# A nanobody against a bacterial helix-turn-helix regulator: sequence changes and their predicted effects

The target is a helix-turn-helix transcriptional regulator from Eubacteriales, a member of a broad class of DNA-binding proteins. The sequence used here may be a single domain of it.

Target sequence: MNVTYKKLWKLLIDKQITAADIRRATELSSCTMSKLRHDEPVSITVLLKVAAVLDCDISDMCEFEKSSVDR

The binder is a nanobody, a single antibody domain of 121 residues that contacts its target mainly through three loops, CDR1 to CDR3. Its residues are numbered sequentially along the chain.

Starting design: DVQLQESGGGSVQAGGSLTLSCTASGLNFVGYRMGWYRQAPGKERELIATINFFGKIYYKDSVQGRFIITRDNTGDNTKSTVTLQMNRLKPEDTAVYYCNTRRSLDGEQTWGQGTRVTVSS

Predicted complex (target, then binder):
Amino acid sequence: MNVTYKKLWKLLIDKQITAADIRRATELSSCTMSKLRHDEPVSITVLLKVAAVLDCDISDMCEFEKSSVDR
Amino acid sequence: DVQLQESGGGSVQAGGSLTLSCTASGLNFVGYRMGWYRQAPGKERELIATINFFGKIYYKDSVQGRFIITRDNTGDNTKSTVTLQMNRLKPEDTAVYYCNTRRSLDGEQTWGQGTRVTVSS
């Protein structure tokens, strides 16, 4: 089971919001932003900050993808 | 620092309309809610309407359907203008209306100077 932030990046593109805008508004480090960009797990605190800025729920930003366990 | 400039307001007969405007500048506003509170004489300040950067709106029940809030973001998100169109005004809408910004990350607020609205019977 892996996490993907594909929903987050699609939402930002649809709203014409850059990664820099989100980084500034959430005060996240560039390292944390890289993790989001590369579908790496981040802390719940990071997700809370992003959700607060976007006024959305976690389900609007990420989902779990099936891993090789399905196959 | 957040800079707020308010405009609009004045006196109108019941049933009339007024438009308030508020422009925030001085930093990036992606993470900010904007809107209005109002305070009638002898009453507490109350939240009327807010809109976040992405267009999510709240209205107090008593103004829903009569007031319309909109938000326009410019200057690479360093300038945000909210507009409150107030229709079918009633004498109970008489108050000083305060523009407000609220930072989503920590709740820090900035207040405008206030704009008087008077609705006559």

Structures and outcomes alike are computed, not measured: the effect of each change is inferred from how a structure prediction model rates the interface.

In the starting model, all three loops touch the target. In CDR1, V30 rests against the target's D21 and A25, and R33 forms a salt bridge with its D55. In CDR2, F53 covers the target's I17, F54 spans K15, I17 and L54, and K56 lies along D55. In CDR3, R103 pairs with the target's E27, while L105 sits over T26, E27 and K49. The framework residue N77 adds a hydrogen bond to D21. Each candidate below changes the running best, which at first is this design.

## 1. G31V/F53G

Candidate 1 combines G31V in CDR1 with F53G in CDR2. Predicted binding is reduced, and the running best stays as it is. Before the change, G31 only grazes the target's A25 and V53, whereas F53 covers I17. The variant is not placed confidently, so its new contacts cannot be read. Glycine has no side chain to cover I17, which may be part of the problem, but G31V could also contribute.

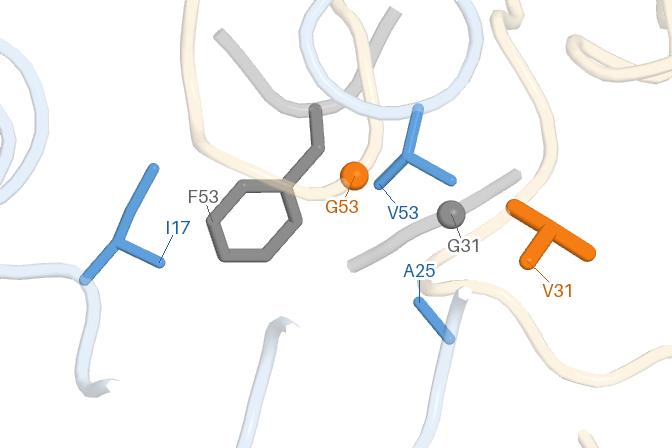
Close-up of G31V/F53G near target residues I17, A25 and V53, with the old side chains in gray, the new ones in orange and the target's residues in blue. In every panel, a dashed line is a polar contact in that particular model; the text follows the consensus of the predictions, so the two can differ.

## 2. N28S/R103E

Candidate 2 joins N28S in CDR1 to R103E in CDR3. The pair is predicted to destabilize the complex and is not carried forward. N28 lies lightly against the target's D21 and R24, while R103 holds a salt bridge with E27. The model gives no reliable placement for the variant. A likely factor is charge: R103E sets a negative side chain where its partner, E27, is also negative.

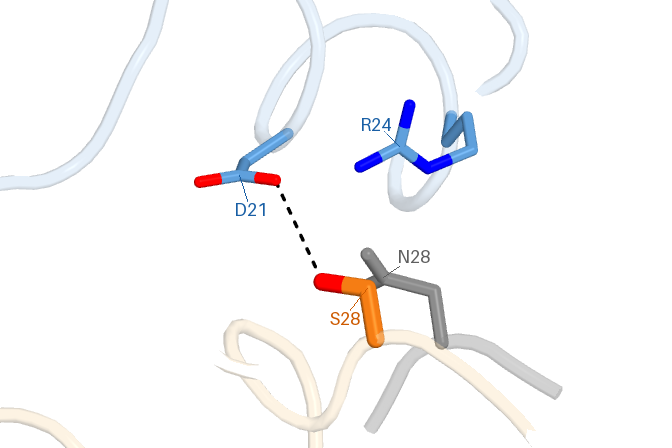
Close-up of N28S beside target residues D21 and R24.

## 3. R103H/S104E

Candidate 3 changes two neighbors in CDR3, R103H and S104E. Predicted binding is unchanged, so the running best is kept. The salt bridge from R103 to the target's E27 disappears, but the H103 side chain hydrogen-bonds to the backbone of A25. S104 had only light contact with A52 and V53, and E104 finds no lasting partner. Elsewhere, R33 and K56 let go of D55, while N28 gains a hydrogen bond to D21 and L105 exchanges E27 for V53. These gains and losses may roughly cancel.

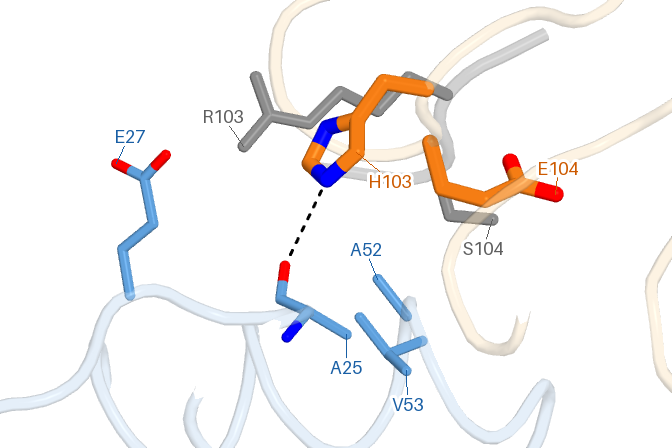
Close-up of R103H/S104E near target residues A25, E27, A52 and V53.

## 4. R33S/R103P

Candidate 4 replaces two arginines, with R33S in CDR1 and R103P in CDR3. It neither outperforms nor underperforms the running best in silico, and it is set aside. Both salt bridges vanish, R33 with the target's D55 and R103 with E27, and neither replacement makes a steady contact. L105 moves from E27 to V53. That the prediction holds level suggests that these two charge pairs add little here, perhaps because exposed charges are also well served by water.

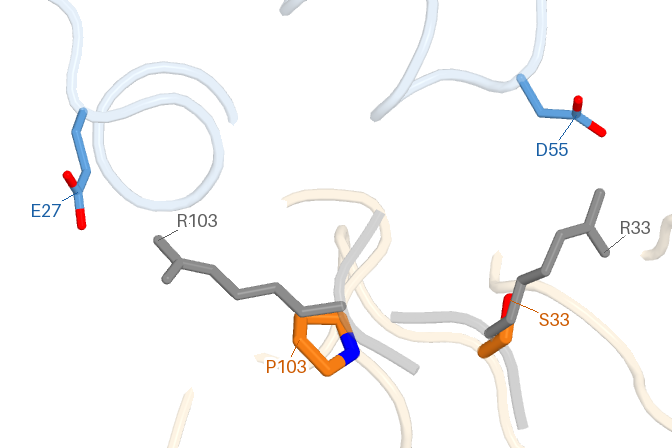
Close-up of R33S/R103P near target residues E27 and D55.

## 5. N28Y/R33H

Candidate 5 makes two CDR1 changes, N28Y and R33H. Predicted affinity is essentially level, and the running best does not change. Y28 does far more than N28 did: it hydrogen-bonds to the target's D21 and lies against D21, R24 and A25. In exchange, H33 loses the salt bridge with D55, V30 leaves D21, and N77 gives up its hydrogen bond there. The larger, aromatic Y28 probably offsets some of these losses.

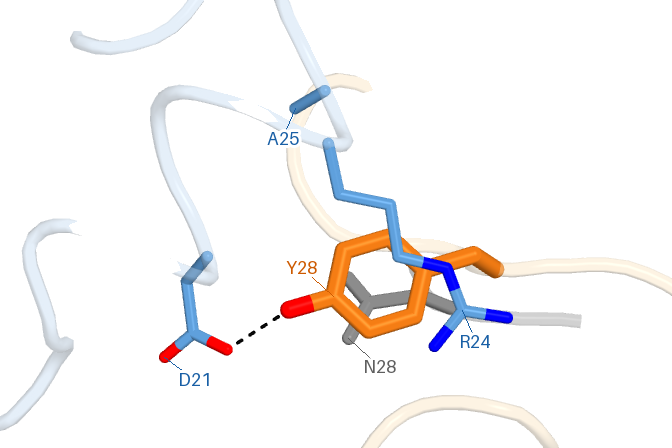
Close-up of N28Y near target residues D21, R24 and A25.

## 6. F54I/G55R

Candidate 6 alters adjacent CDR2 positions with F54I and G55R. The predictions again show no real difference, and neither change is retained. I54 still touches the target's K15 and L54 but no longer reaches I17, as might be expected of a smaller side chain. V30 takes up contact with I17 instead, and N28 gains a hydrogen bond to D21, while L105 leaves T26. R55, like G55 before it, has no steady contact.

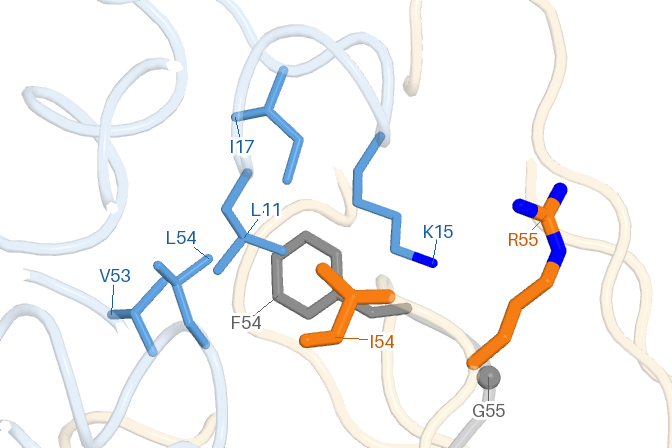
Close-up of F54I/G55R near target residues L11, K15, I17, V53 and L54.

## 7. N52P/F54V

Candidate 7 places N52P and F54V together in CDR2. It outperforms the starting design in silico, and both changes are carried forward. P52 lies against the target's D55, which N52 only brushed. V54 keeps K15 but gives up I17 and L54. N28 gains a hydrogen bond to D21, and K56 now reaches D55 through a backbone hydrogen bond rather than side-chain packing. L105 loses T26. With contacts both won and lost, the model does not clearly explain the improvement, and the two changes cannot be separated.

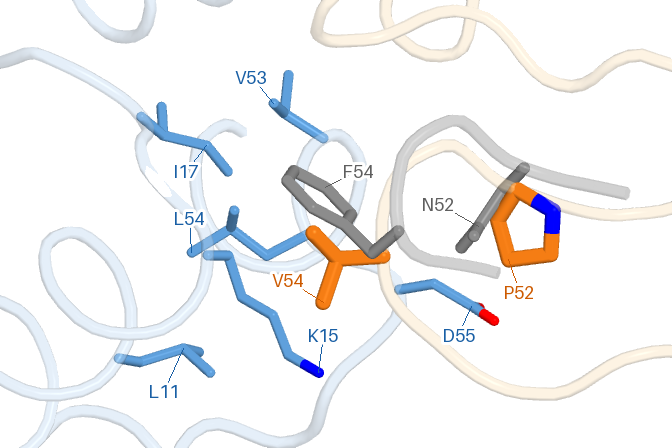
Close-up of N52P/F54V near target residues L11, K15, I17, V53, L54 and D55.

## 8. Y32H/G55K/L105P

Candidate 8 spreads three changes over the loops: Y32H, G55K and L105P. It underperforms the running best in silico and is dropped. Y32 had no steady contact and G55 only a slight one with the target's L54 and D55, but L105 was resting on E27 and K49. The variant has no dependable pose. Proline's smaller side chain may cover that CDR3 site less well, though the other two changes remain possible causes.

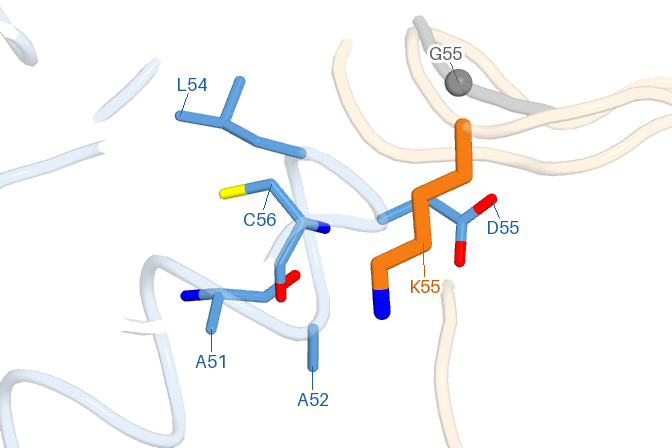
Close-up of G55K, with the variant laid onto the earlier design's pose, near target residues A51, A52, L54, D55 and C56.

## 9. N28Y/V54W

Candidate 9 puts two large aromatics in place, N28Y in CDR1 and V54W in CDR2. Predicted affinity falls, and the running best remains. In that design, N28 hydrogen-bonds to the target's D21 and R24 and also lies against R24, while V54 touches K15. No trustworthy placement emerges for the variant, so the contacts do not show which change is responsible, or whether the two clash only in combination.

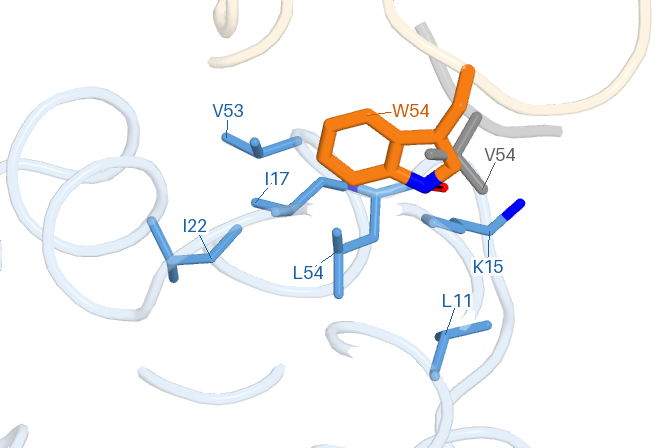
Close-up of V54W near target residues L11, K15, I17, I22, V53 and L54.

## 10. N28Y/V30L/L105F

Candidate 10 carries N28Y and V30L in CDR1 with L105F in CDR3. The three together are predicted to stabilize the complex by a large margin, and all are carried forward. Y28 hydrogen-bonds to the target's D21 and rests on R24 and A25. L30 keeps D21 but loses I17 and a backbone hydrogen bond to R24. F105 adds T26 to E27 and K49. V54 regains I17, and S104 settles on A52 and V53, although R33 and P52 leave D55 and N77 leaves D21. Greater aromatic surface in CDR1 and CDR3 is a plausible reason, but no single change can be credited.

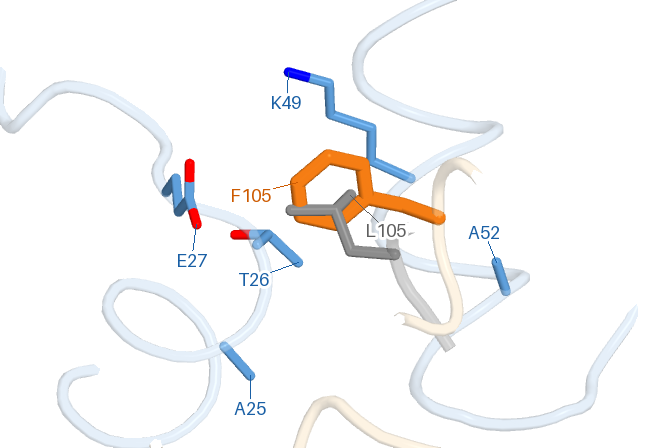
Close-up of L105F near target residues A25, T26, E27, K49 and A52.

## 11. L30P/F53I/F105L

Candidate 11 tests L30P, F53I and F105L, the last restoring the original residue. Predicted binding is sharply reduced, and none of the three is kept. They replace side chains that touch, respectively, the target's D21, its I17, and the T26, E27 and K49 patch. The variant cannot be positioned with confidence. Two aromatics are lost at once, which probably weakens coverage of the target, but L30P may matter just as much.

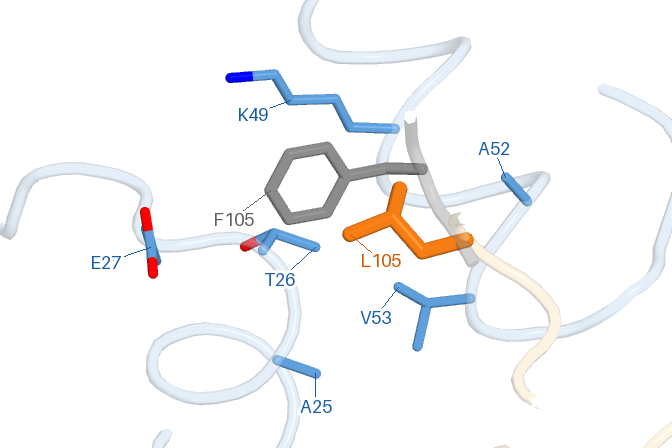
Close-up of F105L near target residues A25, T26, E27, K49, A52 and V53.

## 12. V54W/K56R

Candidate 12 returns to CDR2 with V54W and K56R. The pair is predicted to destabilize the complex, so V54 and K56 stay. W54 touches the target's K15 and I17 but not L54, which V54 had reached. R56 merely skims D55, where K56 made a backbone hydrogen bond, and F53 comes away from I17. The thinner set of contacts agrees with the outcome without showing which change causes it.

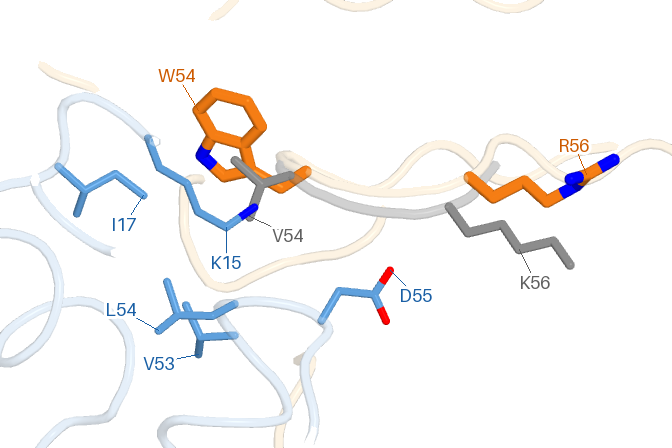
Close-up of V54W/K56R near target residues K15, I17, V53, L54 and D55.

## 13. S104N/F105G

Candidate 13 modifies CDR3 with S104N and F105G. It underperforms the running best in silico by a wide margin and is rejected. S104 had been touching the target's A52 and V53, and F105 its T26, E27 and K49. The variant's pose is too uncertain to interpret. Glycine removes the whole aromatic side chain, a likely contributor, while the share due to S104N is unknown.

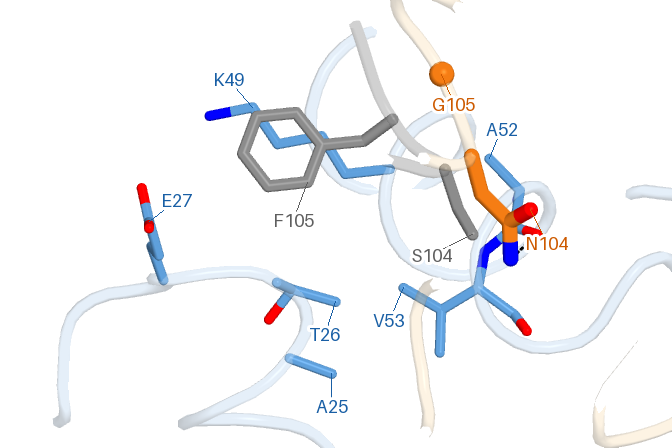
Close-up of S104N/F105G near target residues A25, T26, E27, K49, A52 and V53.

## 14. Y28F/S104F

Candidate 14 pairs Y28F in CDR1 with S104F in CDR3. Predicted affinity falls steeply, and both positions keep their earlier residues. Y28 was hydrogen-bonding to the target's D21 while lying on R24 and A25. Phenylalanine is still aromatic but has no hydroxyl, so its side chain cannot make that bond, which may be one cause. The other candidate cause is the bulk of F104, where small S104 sat against A52 and V53. The model settles on no clear pose.

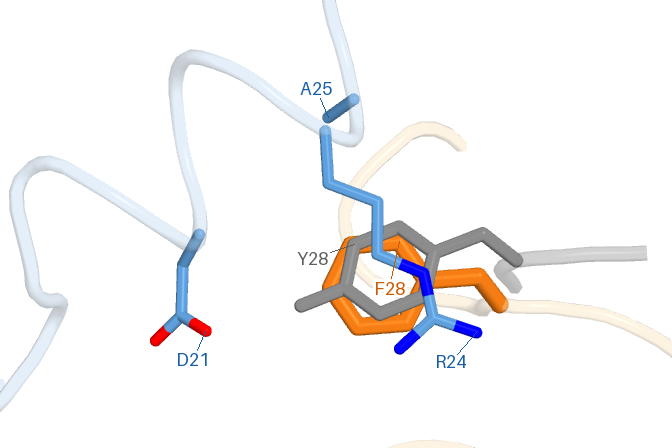
Close-up of Y28F near target residues D21, R24 and A25.

## 15. L30M/G55Y

Candidate 15 brings L30M in CDR1 and G55Y in CDR2. The complex is predicted to be much less stable, and the running best stands. Yet the contacts look richer: M30 touches the target's I17, D21 and A25, where L30 had only D21. Y55 lies on D55, and R33 recovers its salt bridge there. V54 does lose I17, and K56 its backbone hydrogen bond to D55, but these losses hardly account for so large a drop. The contacts leave it unexplained.

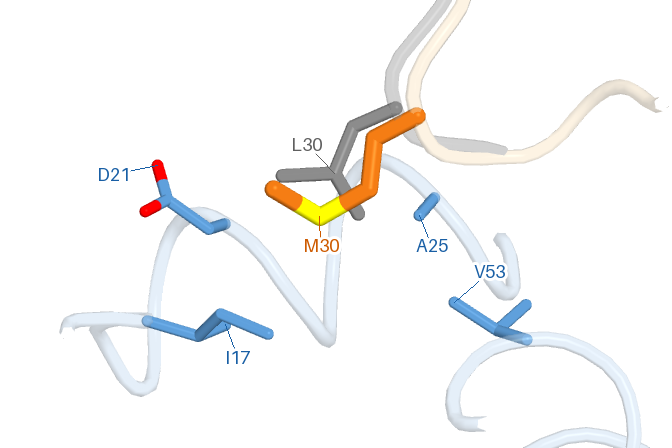
Close-up of L30M near target residues I17, D21, A25 and V53.

## 16. Y28R/L30I/F53V

Candidate 16 combines Y28R, L30I and F53V. Predicted binding is again much reduced, and no change is adopted. Y28 had both a hydrogen bond to the target's D21 and packing on R24 and A25, L30 touched D21, and F53 covered I17. The variant lacks a convincing placement. R28 would bring a positive charge close to the target's own R24, a probable handicap, but the three effects cannot be told apart.

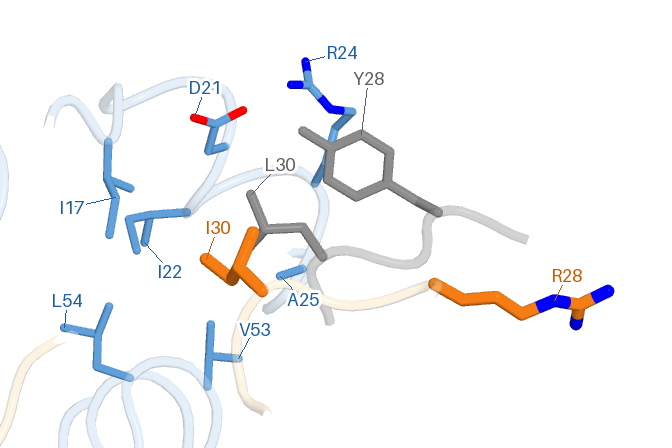
Close-up of Y28R/L30I near target residues I17, D21, I22, R24, A25, V53 and L54.

## 17. P52N/V54W

Candidate 17 makes two CDR2 changes, P52N, which restores the starting residue, and V54W. It outperforms the running best in silico, and both changes are carried forward. P52 had no steady contact, whereas N52 hydrogen-bonds to the target's D55. W54 covers K15, I17 and L54, as V54 did, and its side chain adds a hydrogen bond to the backbone of V53. F53 loses I17, K56 its backbone bond to D55, and S104 its contact with V53. The two new polar contacts may outweigh these losses, though the pair must share the credit.

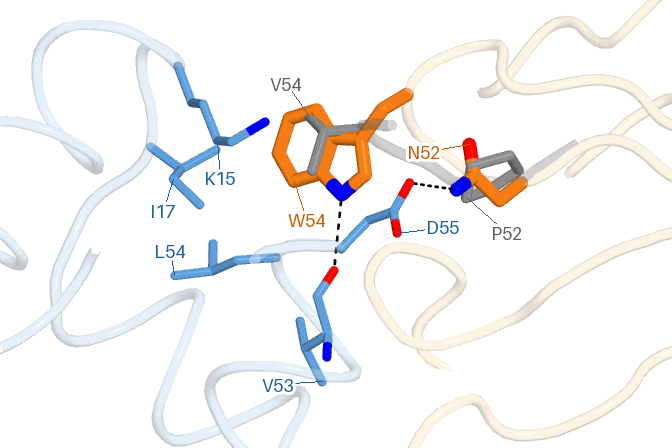
Close-up of P52N/V54W near target residues K15, I17, V53, L54 and D55.

## 18. L30F/R103V/F105W

Candidate 18 introduces L30F, R103V and F105W. The combination is predicted to destabilize the complex severely, and it is not carried forward. L30 was touching the target's D21 and A25, R103 was paired with E27, and F105 lay over T26, E27 and K49. The variant's position is not resolved with any confidence. Valine has no charge with which to pair with E27, a possible factor, but two bulkier aromatics arrive at the same time.

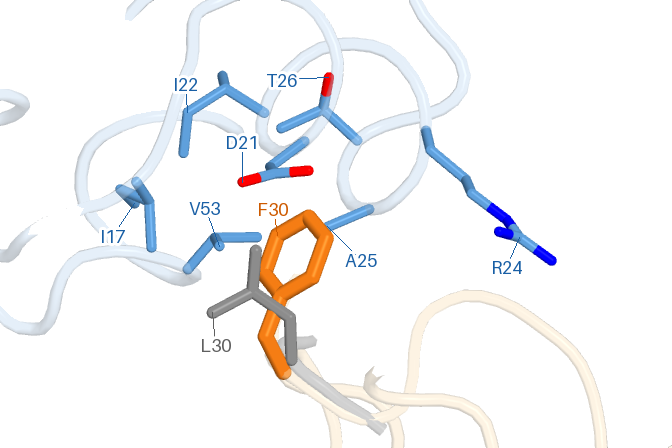
Close-up of L30F, with the variant laid onto the earlier design's pose, near target residues I17, D21, I22, R24, A25, T26 and V53.

## The resulting design

The overall best is candidate 17, which differs from the starting design by N28Y, V30L, F54W and L105F. Its predicted binding is far better than the start's, and its modelled interface is confident.

Final design: DVQLQESGGGSVQAGGSLTLSCTASGLYFLGYRMGWYRQAPGKERELIATINFWGKIYYKDSVQGRFIITRDNTGDNTKSTVTLQMNRLKPEDTAVYYCNTRRSFDGEQTWGQGTRVTVSS

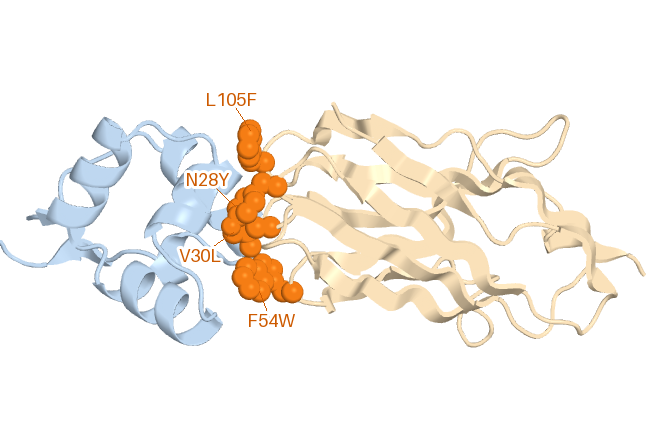
The whole final complex, with the target in pale blue, the binder in pale orange, and the side chains that differ from the start as orange spheres.

## What this target wants from a binder

The predictions favor a binder that reaches the target through all three loops. In CDR1, position 28 appears to want an aromatic side chain that can also hydrogen-bond: Y28 meets the target's D21, R24 and A25. Serine, phenylalanine and arginine all appear there in weaker candidates, but always beside other changes, and tyrosine itself helps only in some combinations. At position 30, leucine is the safest choice. Proline, methionine, isoleucine and phenylalanine each coincide with a large predicted loss, though never alone.

In CDR2, position 54 should cover the target's K15, I17 and L54. Tryptophan does this best alongside N52, which bonds to D55, but V54W falls short in two other settings, so these positions are best chosen together. Glycine is the prudent choice at position 55: arginine is neutral, while lysine and tyrosine appear only in losing combinations.

In CDR3, position 105 favors phenylalanine over the target's T26, E27 and K49. Leucine served the starting design, but returning to it, or moving to glycine or tryptophan, accompanies steep predicted losses. Position 104 is best left as small serine against A52. At position 103, arginine suits the negative E27 and a negative replacement is best avoided, although histidine and proline are tolerated in the starting design. The salt bridge from R33 to D55 seems dispensable.

Finally, more contacts do not guarantee a better prediction, as L30M/G55Y shows. Because nearly every lesson comes from combined changes, testing them singly, and then in the laboratory, would be the natural next step.